Side-chain replacements in a nanobody designed against HxsD

The target is the His-Xaa-Ser system protein HxsD from Pseudomonas.

Target sequence: MAGLAELIFDSQLYGAEAIQKAAYRAMHAFTLDLKVDGDNILCKLIGNITTEHAAFERAVEEFRKDVLDYQLRAQLQAETAPIRNLIIGLAFSNARLNPSE

Starting nanobody, numbered sequentially along the chain: QLQLVESGGGLVQAGGSLRLSCTASGRPYFEGWFRQGPGKEREFVARIIVSSRSPYYADSVKGRFTISRDNAKNTLYLQMNSLKSEDTAVYYCAASADNLLTLYSTYQSWGKGTRVTVSS

Predicted complex (target, then binder):
Amino acid sequence: MAGLAELIFDSQLYGAEAIQKAAYRAMHAFTLDLKVDGDNILCKLIGNITTEHAAFERAVEEFRKDVLDYQLRAQLQAETAPIRNLIIGLAFSNARLNPSE
Amino acid sequence: QLQLVESGGGLVQAGGSLRLSCTASGRPYFEGWFRQGPGKEREFVARIIVSSRSPYYADSVKGRFTISRDNAKNTLYLQMNSLKSEDTAVYYCAASADNLLTLYSTYQSWGKGTRVTVSS
């Protein structure tokens, strides 16, 4: 019998992109059916026919970790964008003030 | 740990209706109903996602049973219509505070159960 799991992510805290990236890495073990459900993102995880129960449970736990990791990476990118844009602006300012090429 | 208290069980004739209630001491991610018939293993009946009240049913009860929740009263319901003798069981309310629900994971909190007997 194929494994079945349901995971709920708060849509205010997690983006579908992070979930989809994590699901891509887990395609060897299960497929993902993703649905917006109120203020939540509901993930239905359906084990591949050849995936044994223990392997399915391990893949689900890895998926949970991957979603957190991709969401953190996306949050860090968003939080550092102002600093990155400032650094780019300073570099362009230096190029104008110091046109040595 | 959540405390769950069921009520509403009883004796009913086949074709009849009952509504079970379950009050909870907290607010989990998932709530569900399970049942255990005489000499049988405990089986899944229905679950609800607490925040959205979105239901899911076992095939054996789909169309006859309705799971619902009053979030203001923190109370879970199971409306059972068109009851059959095979619905005779102890019905358990269950809750999970984990945002993961699997076939092979158990709910962390359970009620003591309420008996439903369907007579022919």
């Amino acid at each position: 019998m194929a494994g079945l799991a349901e995971l709920i992510f708060d849509s205010q805290l997690y983006g579908a992109e992070a979930i989809q990236k994590a699901a891509y890495r887990a395609m060897h073990a299960f497929t993902l059916d993703l649905k917006v459900d109120g203020d939540n993102i509901l993930c239905k995880l359906i084990g591949n026919i050849t995936t044994e129960h223990a392997a399915f449970e391990r893949a689900v736990e890895e998926f949970r970790k991957d979603v957190l990791d991709y969401q953190l990476r996306a949050q860090l990118q968003a939080e550092t964008a102002p600093i990155r844009n400032l650094i780019i602006g300073l570099a362009f300012s230096n190029a104008r003030l110091n046109p040595s090429e | 740990q959540l405390q769950l208290v069921e009520s509403g069980g009883g004796l009913v004739q086949a074709g009849g209706s009952l509504r079970l209630s379950c009050t909870a001491s907290g607010r989990p991610y998932f709530e569900g109903w399970f049942r255990q018939g005489p000499g049988k293993e405990r089986e899944f009946v229905a679950r609800i996602i607490v925040s959205s009240r979105s239901p899911y049913y076992a095939d054996s009860v789909k169309g006859r049973f309705t799971i619902s929740r009053d979030n203001a009263k923190n109370t879970l319901y199971l409306q059972m219509n068109s009851l059959k003798s095979e619905d005779t069981a102890v019905y358990y309310c269950a809750a999970s505070a984990d945002n993961l629900l699997t076939l092979y994971s158990t709910y962390q909190s359970w009620g003591k159960g309420t008996r439903v007997t369907v007579s022919s």

None of these binders has been made or assayed, and every structure and effect on binding described here is a prediction.

Step 1. The replacement S54T in the starting binder leaves predicted binding essentially unchanged. The serine only grazes target D37, and the threonine does the same. Threonine keeps the hydroxyl and adds a methyl group, for which this lightly engaged position appears to have room but no particular use. The starting design remains the current lead.

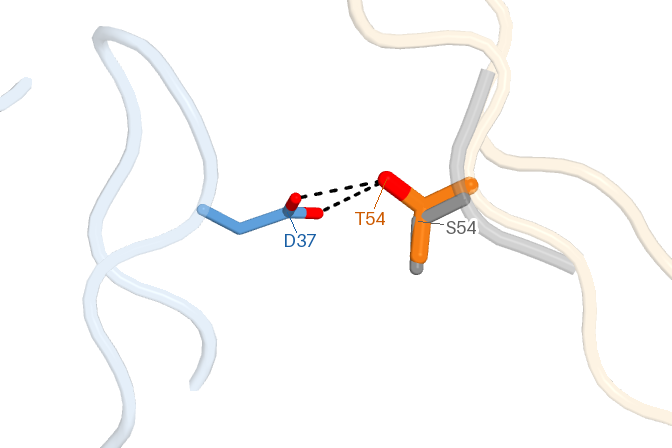
The S54T replacement beside target D37, with the old side chain in gray, the new one in orange and the target residue in blue. Only one of the repeated predictions is pictured each time, with dashes for its possible hydrogen bonds; only those that persist from model to model count as bonds in the text.

Step 2. With Y104H, the nanobody is expected to be a weaker binder. The tyrosine rests against target H53, whereas the histidine variant cannot be placed reliably on the target, so its contacts are unknown. Histidine is also aromatic, but it is smaller and more polar, which suggests that this position benefits from the broader packing surface of tyrosine. The binder keeps Y104.

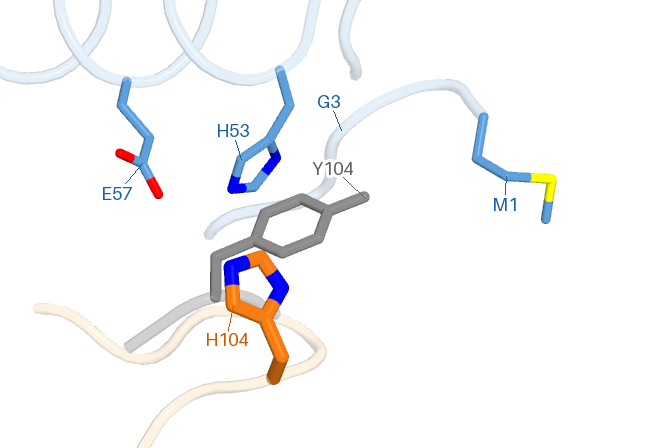
The Y104H replacement with target M1, G3, H53 and E57.

Step 3. S105G is expected to have no appreciable effect on affinity. Neither serine nor glycine makes a lasting contact with the target. Elsewhere, binder I49 loses its packing against target I8 and L42, and the contacts do not explain why this happens or why it carries no evident cost. The replacement is not retained.

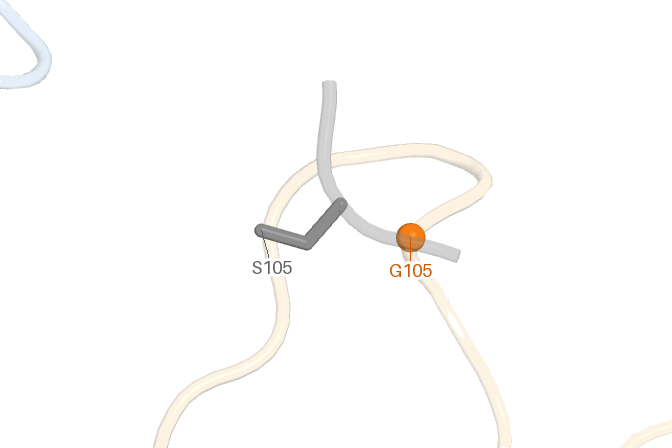
The S105G replacement, with no target residue near enough to be drawn.

Step 4. S54T, L101V and Y104D are made together, and predicted binding is reduced. In the current lead, binder S54 brushes target D37, binder L101 forms a backbone-to-backbone hydrogen bond with target E6, and binder Y104 lies against target H53. The variant has no dependable bound arrangement. S54T is neutral on its own, and valine can in principle supply the same backbone bond as leucine, so suspicion falls on exchanging a large ring for a short, charged aspartate. That reading agrees with step 2, although Y104D is not isolated here. The lead stays as it is.

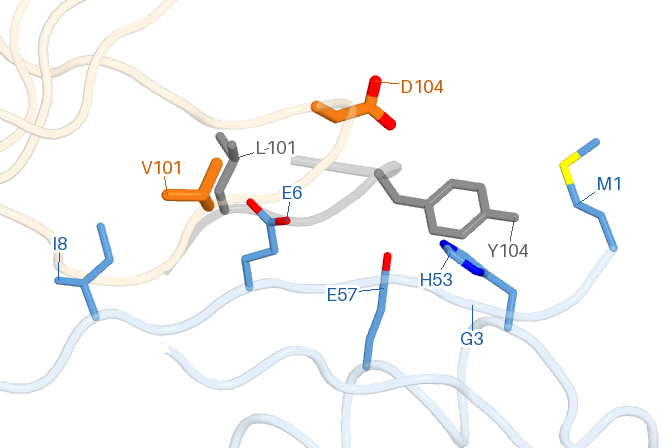
L101V and Y104D, shown with target M1, G3, E6, I8, H53 and E57.

Step 5. Combining E31M with L101V and Y104D is expected to reduce affinity. Binder E31 has no persistent target partner to lose, and the position of the variant on the target is too uncertain to show what methionine does. The two replacements shared with step 4 are the likelier cause, particularly the removal of the tyrosine that meets target H53, though an indirect effect of E31M cannot be excluded. None of the three is carried forward.

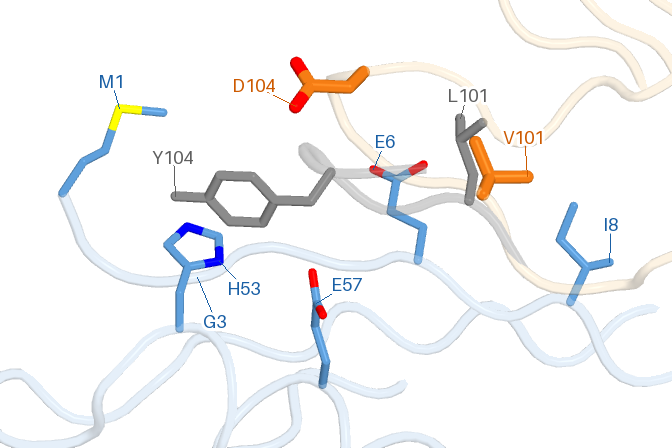
The L101V and Y104D replacements of this step among target M1, G3, E6, I8, H53 and E57.

Step 6. A variant carrying I49Q, S54R and D98E is expected to be a weaker binder. In the lead, binder I49 sits on the nonpolar side chains of target I8 and L42, binder S54 lies at the edge of contact with target D37, and binder D98 forms a salt bridge with target R64. No trustworthy contacts are available for the new residues. Glutamine would bring a polar amide to a hydrophobic patch, glutamate would hold its charge farther from the backbone than aspartate, and arginine, although opposite in charge to target D37, needs far more space than serine. Any of these could contribute, and the set is dropped.

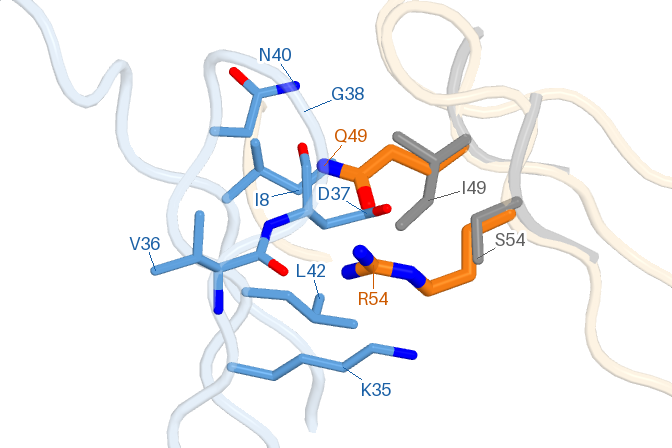
I49Q and S54R, with the variant laid onto the earlier design's pose, near target residues including I8, D37, N40 and L42.

Step 7. After R47H, predicted binding is about the same. The arginine forms a salt bridge with target E6. With histidine the nanobody sits differently on the target, and the new ring packs against target I8 and hydrogen-bonds to target N40. The new arrangement may compensate for the lost ion pair, so this result does not show that the two side chains do the same job. The current lead keeps R47.

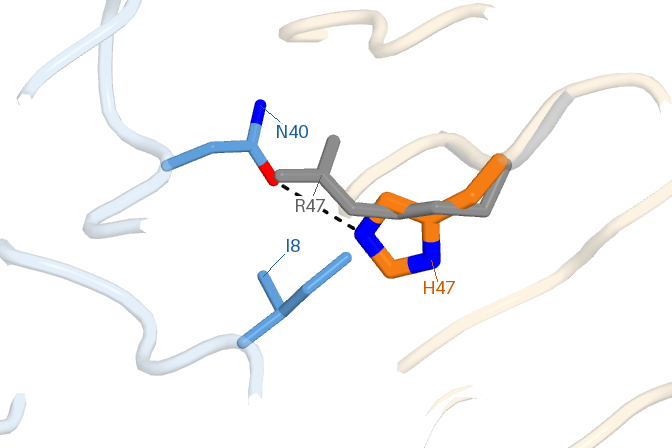
R47H with target I8 and N40, the old binder being laid onto the new pose.

Step 8. Together, D98N, T102F and Y104N are expected to enhance affinity. Binder T102 touches only target A5, on a strand, while F102 keeps that contact and reaches F56, E57 and V60 on a target helix. At binder position 98, the neutral asparagine gives up the salt bridge and hardly meets target R64. At position 104, packing against target H53 gives way to a hydrogen bond with the backbone of target L4. The phenylalanine is the most plausible source of the gain, since its ring can cover nonpolar surface between strand and helix that is beyond the reach of threonine. A favorable total does not, however, mean that each replacement helps. This variant becomes the current lead, with all three carried forward.

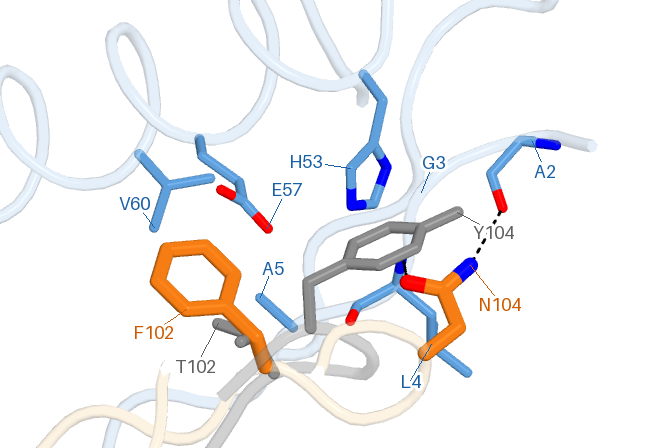
T102F and Y104N with target residues including L4, A5, H53, E57 and V60.

Step 9. Adding S54T, L101V and Q108D to the new lead leaves predicted binding effectively unchanged. In this lead, binder S54 hydrogen-bonds to target D37, and threonine preserves the bond. Binder V101 likewise keeps the backbone pairing that leucine makes with target E6, as suits an interaction that uses no side-chain atoms. Neither residue at binder position 108 engages the target steadily. The conserved contacts fit the neutral outcome, and the lead is not altered.

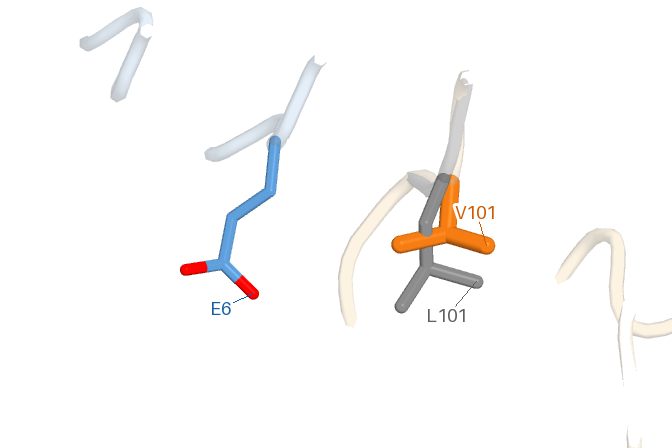
The L101V replacement next to target E6.

Step 10. With S52I, N99Y and S105R, the nanobody is expected to be a much weaker binder. The lead uses S52 to hydrogen-bond to target D37, while its N99 holds target I8 through backbone pairing, a further hydrogen bond to the target backbone, and packing. Binder S105 has no regular partner. The variant yields no convincing complex, so the explanation rests on what is removed. Isoleucine has no hydroxyl to offer the carboxylate, and tyrosine is probably too bulky to reproduce the close fit of a small amide against a strand. Their separate effects are unknown, and all three replacements are discarded.

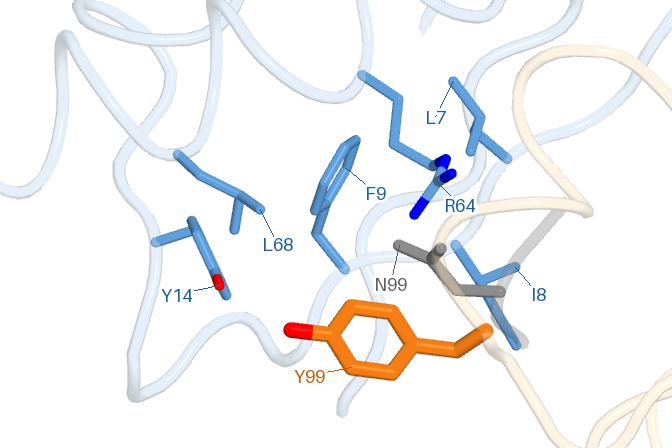
N99Y, with the variant laid onto the earlier design's pose, among target L7, I8, F9, Y14, R64 and L68.

Step 11. S52N, S54N and L100F, introduced together, are expected to reduce affinity sharply. Both binder serines hydrogen-bond to target D37 in the lead, and binder L100 lies against target L7 and V60, between strand and helix. Where the variant would sit is unclear. Asparagine can donate hydrogen bonds, but its reach and geometry differ from those of serine, and a rigid phenyl ring may not fit a space that suits leucine. Either kind of mismatch could account for the result, even though each replacement preserves the general polarity of its position. The current lead stands.

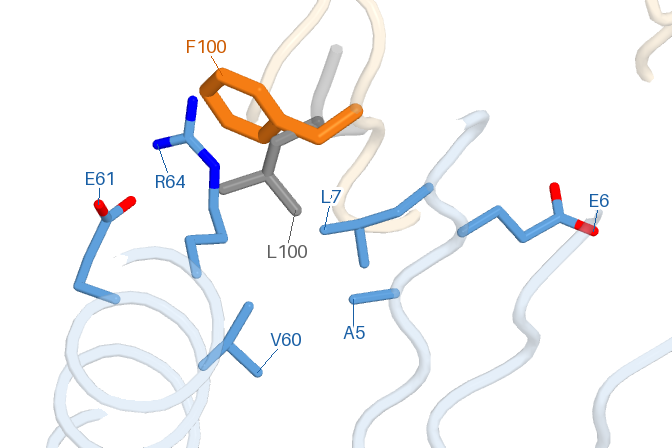
L100F surrounded by target A5, E6, L7, V60, E61 and R64.

Step 12. When Y29F is combined with the reversions N98D and F102T, predicted binding is greatly reduced. In the lead, binder Y29 leans on target I8, binder N98 only skims target R64, and binder F102 spans target A5, F56, E57 and V60. The new contacts cannot be assigned with confidence. Y29F keeps the ring and N98D restores a residue able to pair with the arginine, so the loss of the large side chain at position 102 is the most likely cause. This mirrors step 8, although a role for the hydroxyl of binder Y29 is not ruled out. The variant is set aside.

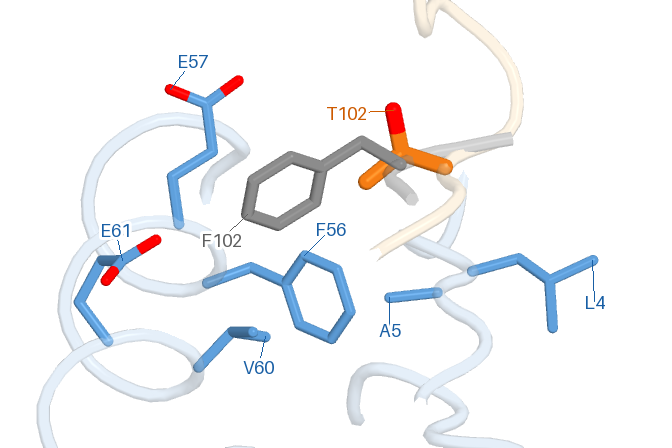
F102T with target L4, A5, F56, E57, V60 and E61.

Step 13. The variant with N98D, L101V and Q108D is expected to be a stronger binder. Aspartate at binder position 98 turns a marginal contact with target R64 back into a salt bridge. Binder V101 maintains the backbone bond to target E6, and binder position 108 still has no stable contact. The packing of binder Y29 on target I8 is lost. Because L101V and Q108D also appear in the neutral step 9, the restored charge pair is the probable source of the gain, which would mean that step 8 succeeds in spite of D98N. All three replacements pass into the current lead.

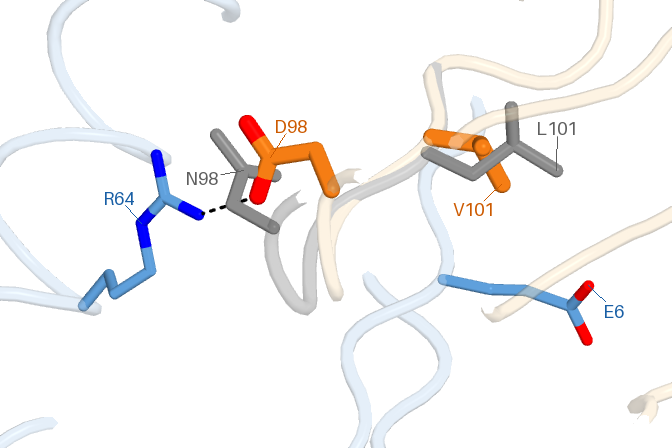
L101V and N98D with target E6 and R64.

Step 14. The single replacement S52D is expected to reduce affinity. The serine hydrogen-bonds to target D37, whereas aspartate places a second negative charge close to that carboxylate. Trading a hydrogen-bond donor for a repelling group readily accounts for the result. Aspartate thus appears to suit binder position 98, where it faces a base, and to be unsuitable here, where it faces an acid. The binder keeps S52.

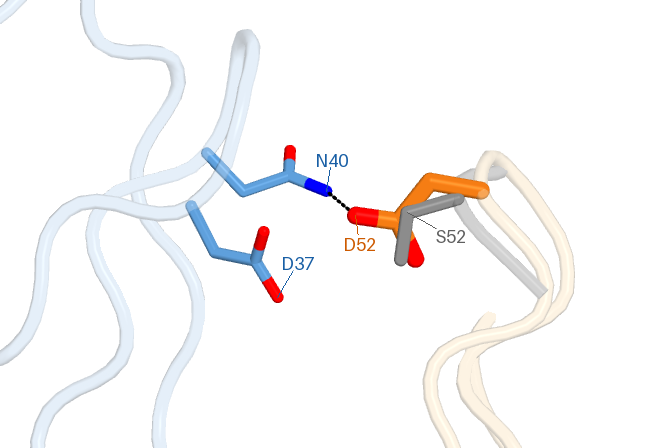
S52D beside target D37 and N40.

Step 15. With the reversion N104Y, predicted binding is improved. In the current lead, the asparagine no longer holds the hydrogen bond seen in step 8 and has no consistent target contact. Tyrosine packs against target M1 and L4, and binder Y56 also comes to rest on target L4. The ring has different partners from those in the starting design, where it meets target H53, but its broad surface seems useful in both settings, in keeping with steps 2, 4 and 5. Since this replacement is made alone, the gain can be assigned to it, and the variant becomes the current lead.

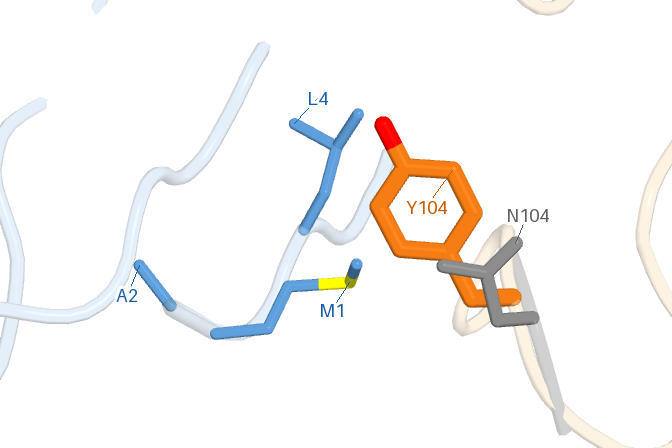
N104Y with target M1, A2 and L4.

Step 16. F30Y, I49N and Y56G together give a nanobody that is expected to be a far weaker binder. All three original residues cover the target's strands: binder F30 lies on target E6 and I8, binder I49 on target I8 and L42, and binder Y56 on target L4. No reliable binding geometry emerges for the variant. Glycine removes a ring entirely, asparagine makes a hydrophobic contact polar, and tyrosine adds a hydroxyl that may be costly to bury. A loss of nonpolar packing is a reasonable inference, but it cannot be divided among the replacements. The lead is retained.

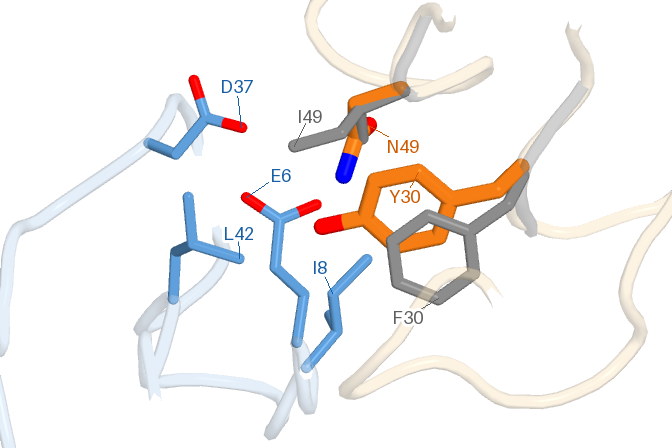
F30Y and I49N, with the variant laid onto the earlier design's pose, near target E6, I8, D37 and L42.

The best design overall is the one from step 15. It is expected to be a much stronger binder than the starting nanobody, and its interface is predicted with confidence. With positions 98 and 104 back to their original residues, it differs from the start only by L101V, T102F and Q108D.

Final sequence: QLQLVESGGGLVQAGGSLRLSCTASGRPYFEGWFRQGPGKEREFVARIIVSSRSPYYADSVKGRFTISRDNAKNTLYLQMNSLKSEDTAVYYCAASADNLVFLYSTYDSWGKGTRVTVSS

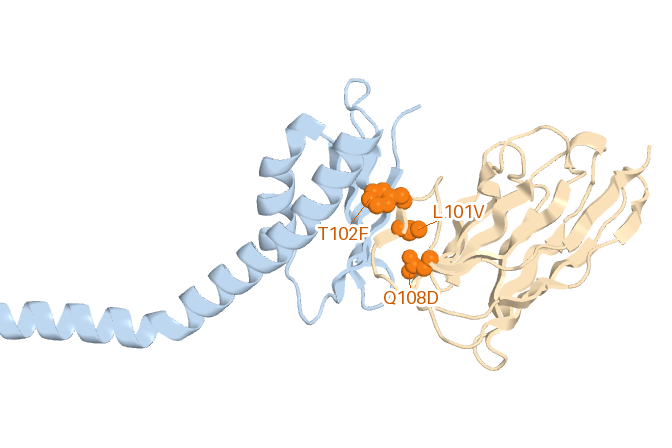
The whole final complex, with the target in pale blue, the binder in pale orange and the side chains that differ from the start as orange spheres.

Against HxsD, the predictions favor a binder whose residues 98 to 104 run along the target's N-terminal strand, with the backbones of binder N99, V101 and L103 paired to target I8, E6 and L4, respectively. Position 101 accepts leucine or valine. The preferred side chains around it are an aspartate at 98 for target R64, a compact amide at 99, a leucine at 100 against target L7 and V60, a phenylalanine at 102 reaching from strand to helix, and a tyrosine at 104 over target M1 and L4. The evidence for positions 98 to 102 comes from combined replacements, while that for 104 is direct.

Outside this segment, the favored design covers target L4, I8 and L42 with aromatic or aliphatic side chains at binder positions 29, 30, 49 and 56. It offers small hydroxyl groups to target N40 from position 51 and to target D37 from positions 52 and 54, with threonine also tolerated at 54. Binder R47 pairs with target E6, although histidine does about as well in a different arrangement. The predictions disfavor a negative charge at binder position 52 and smaller, more polar residues at 104. Less directly, they argue against removing the charge at 98, shrinking 102, putting a polar residue at 49, or introducing bulky rings at 99 and 100.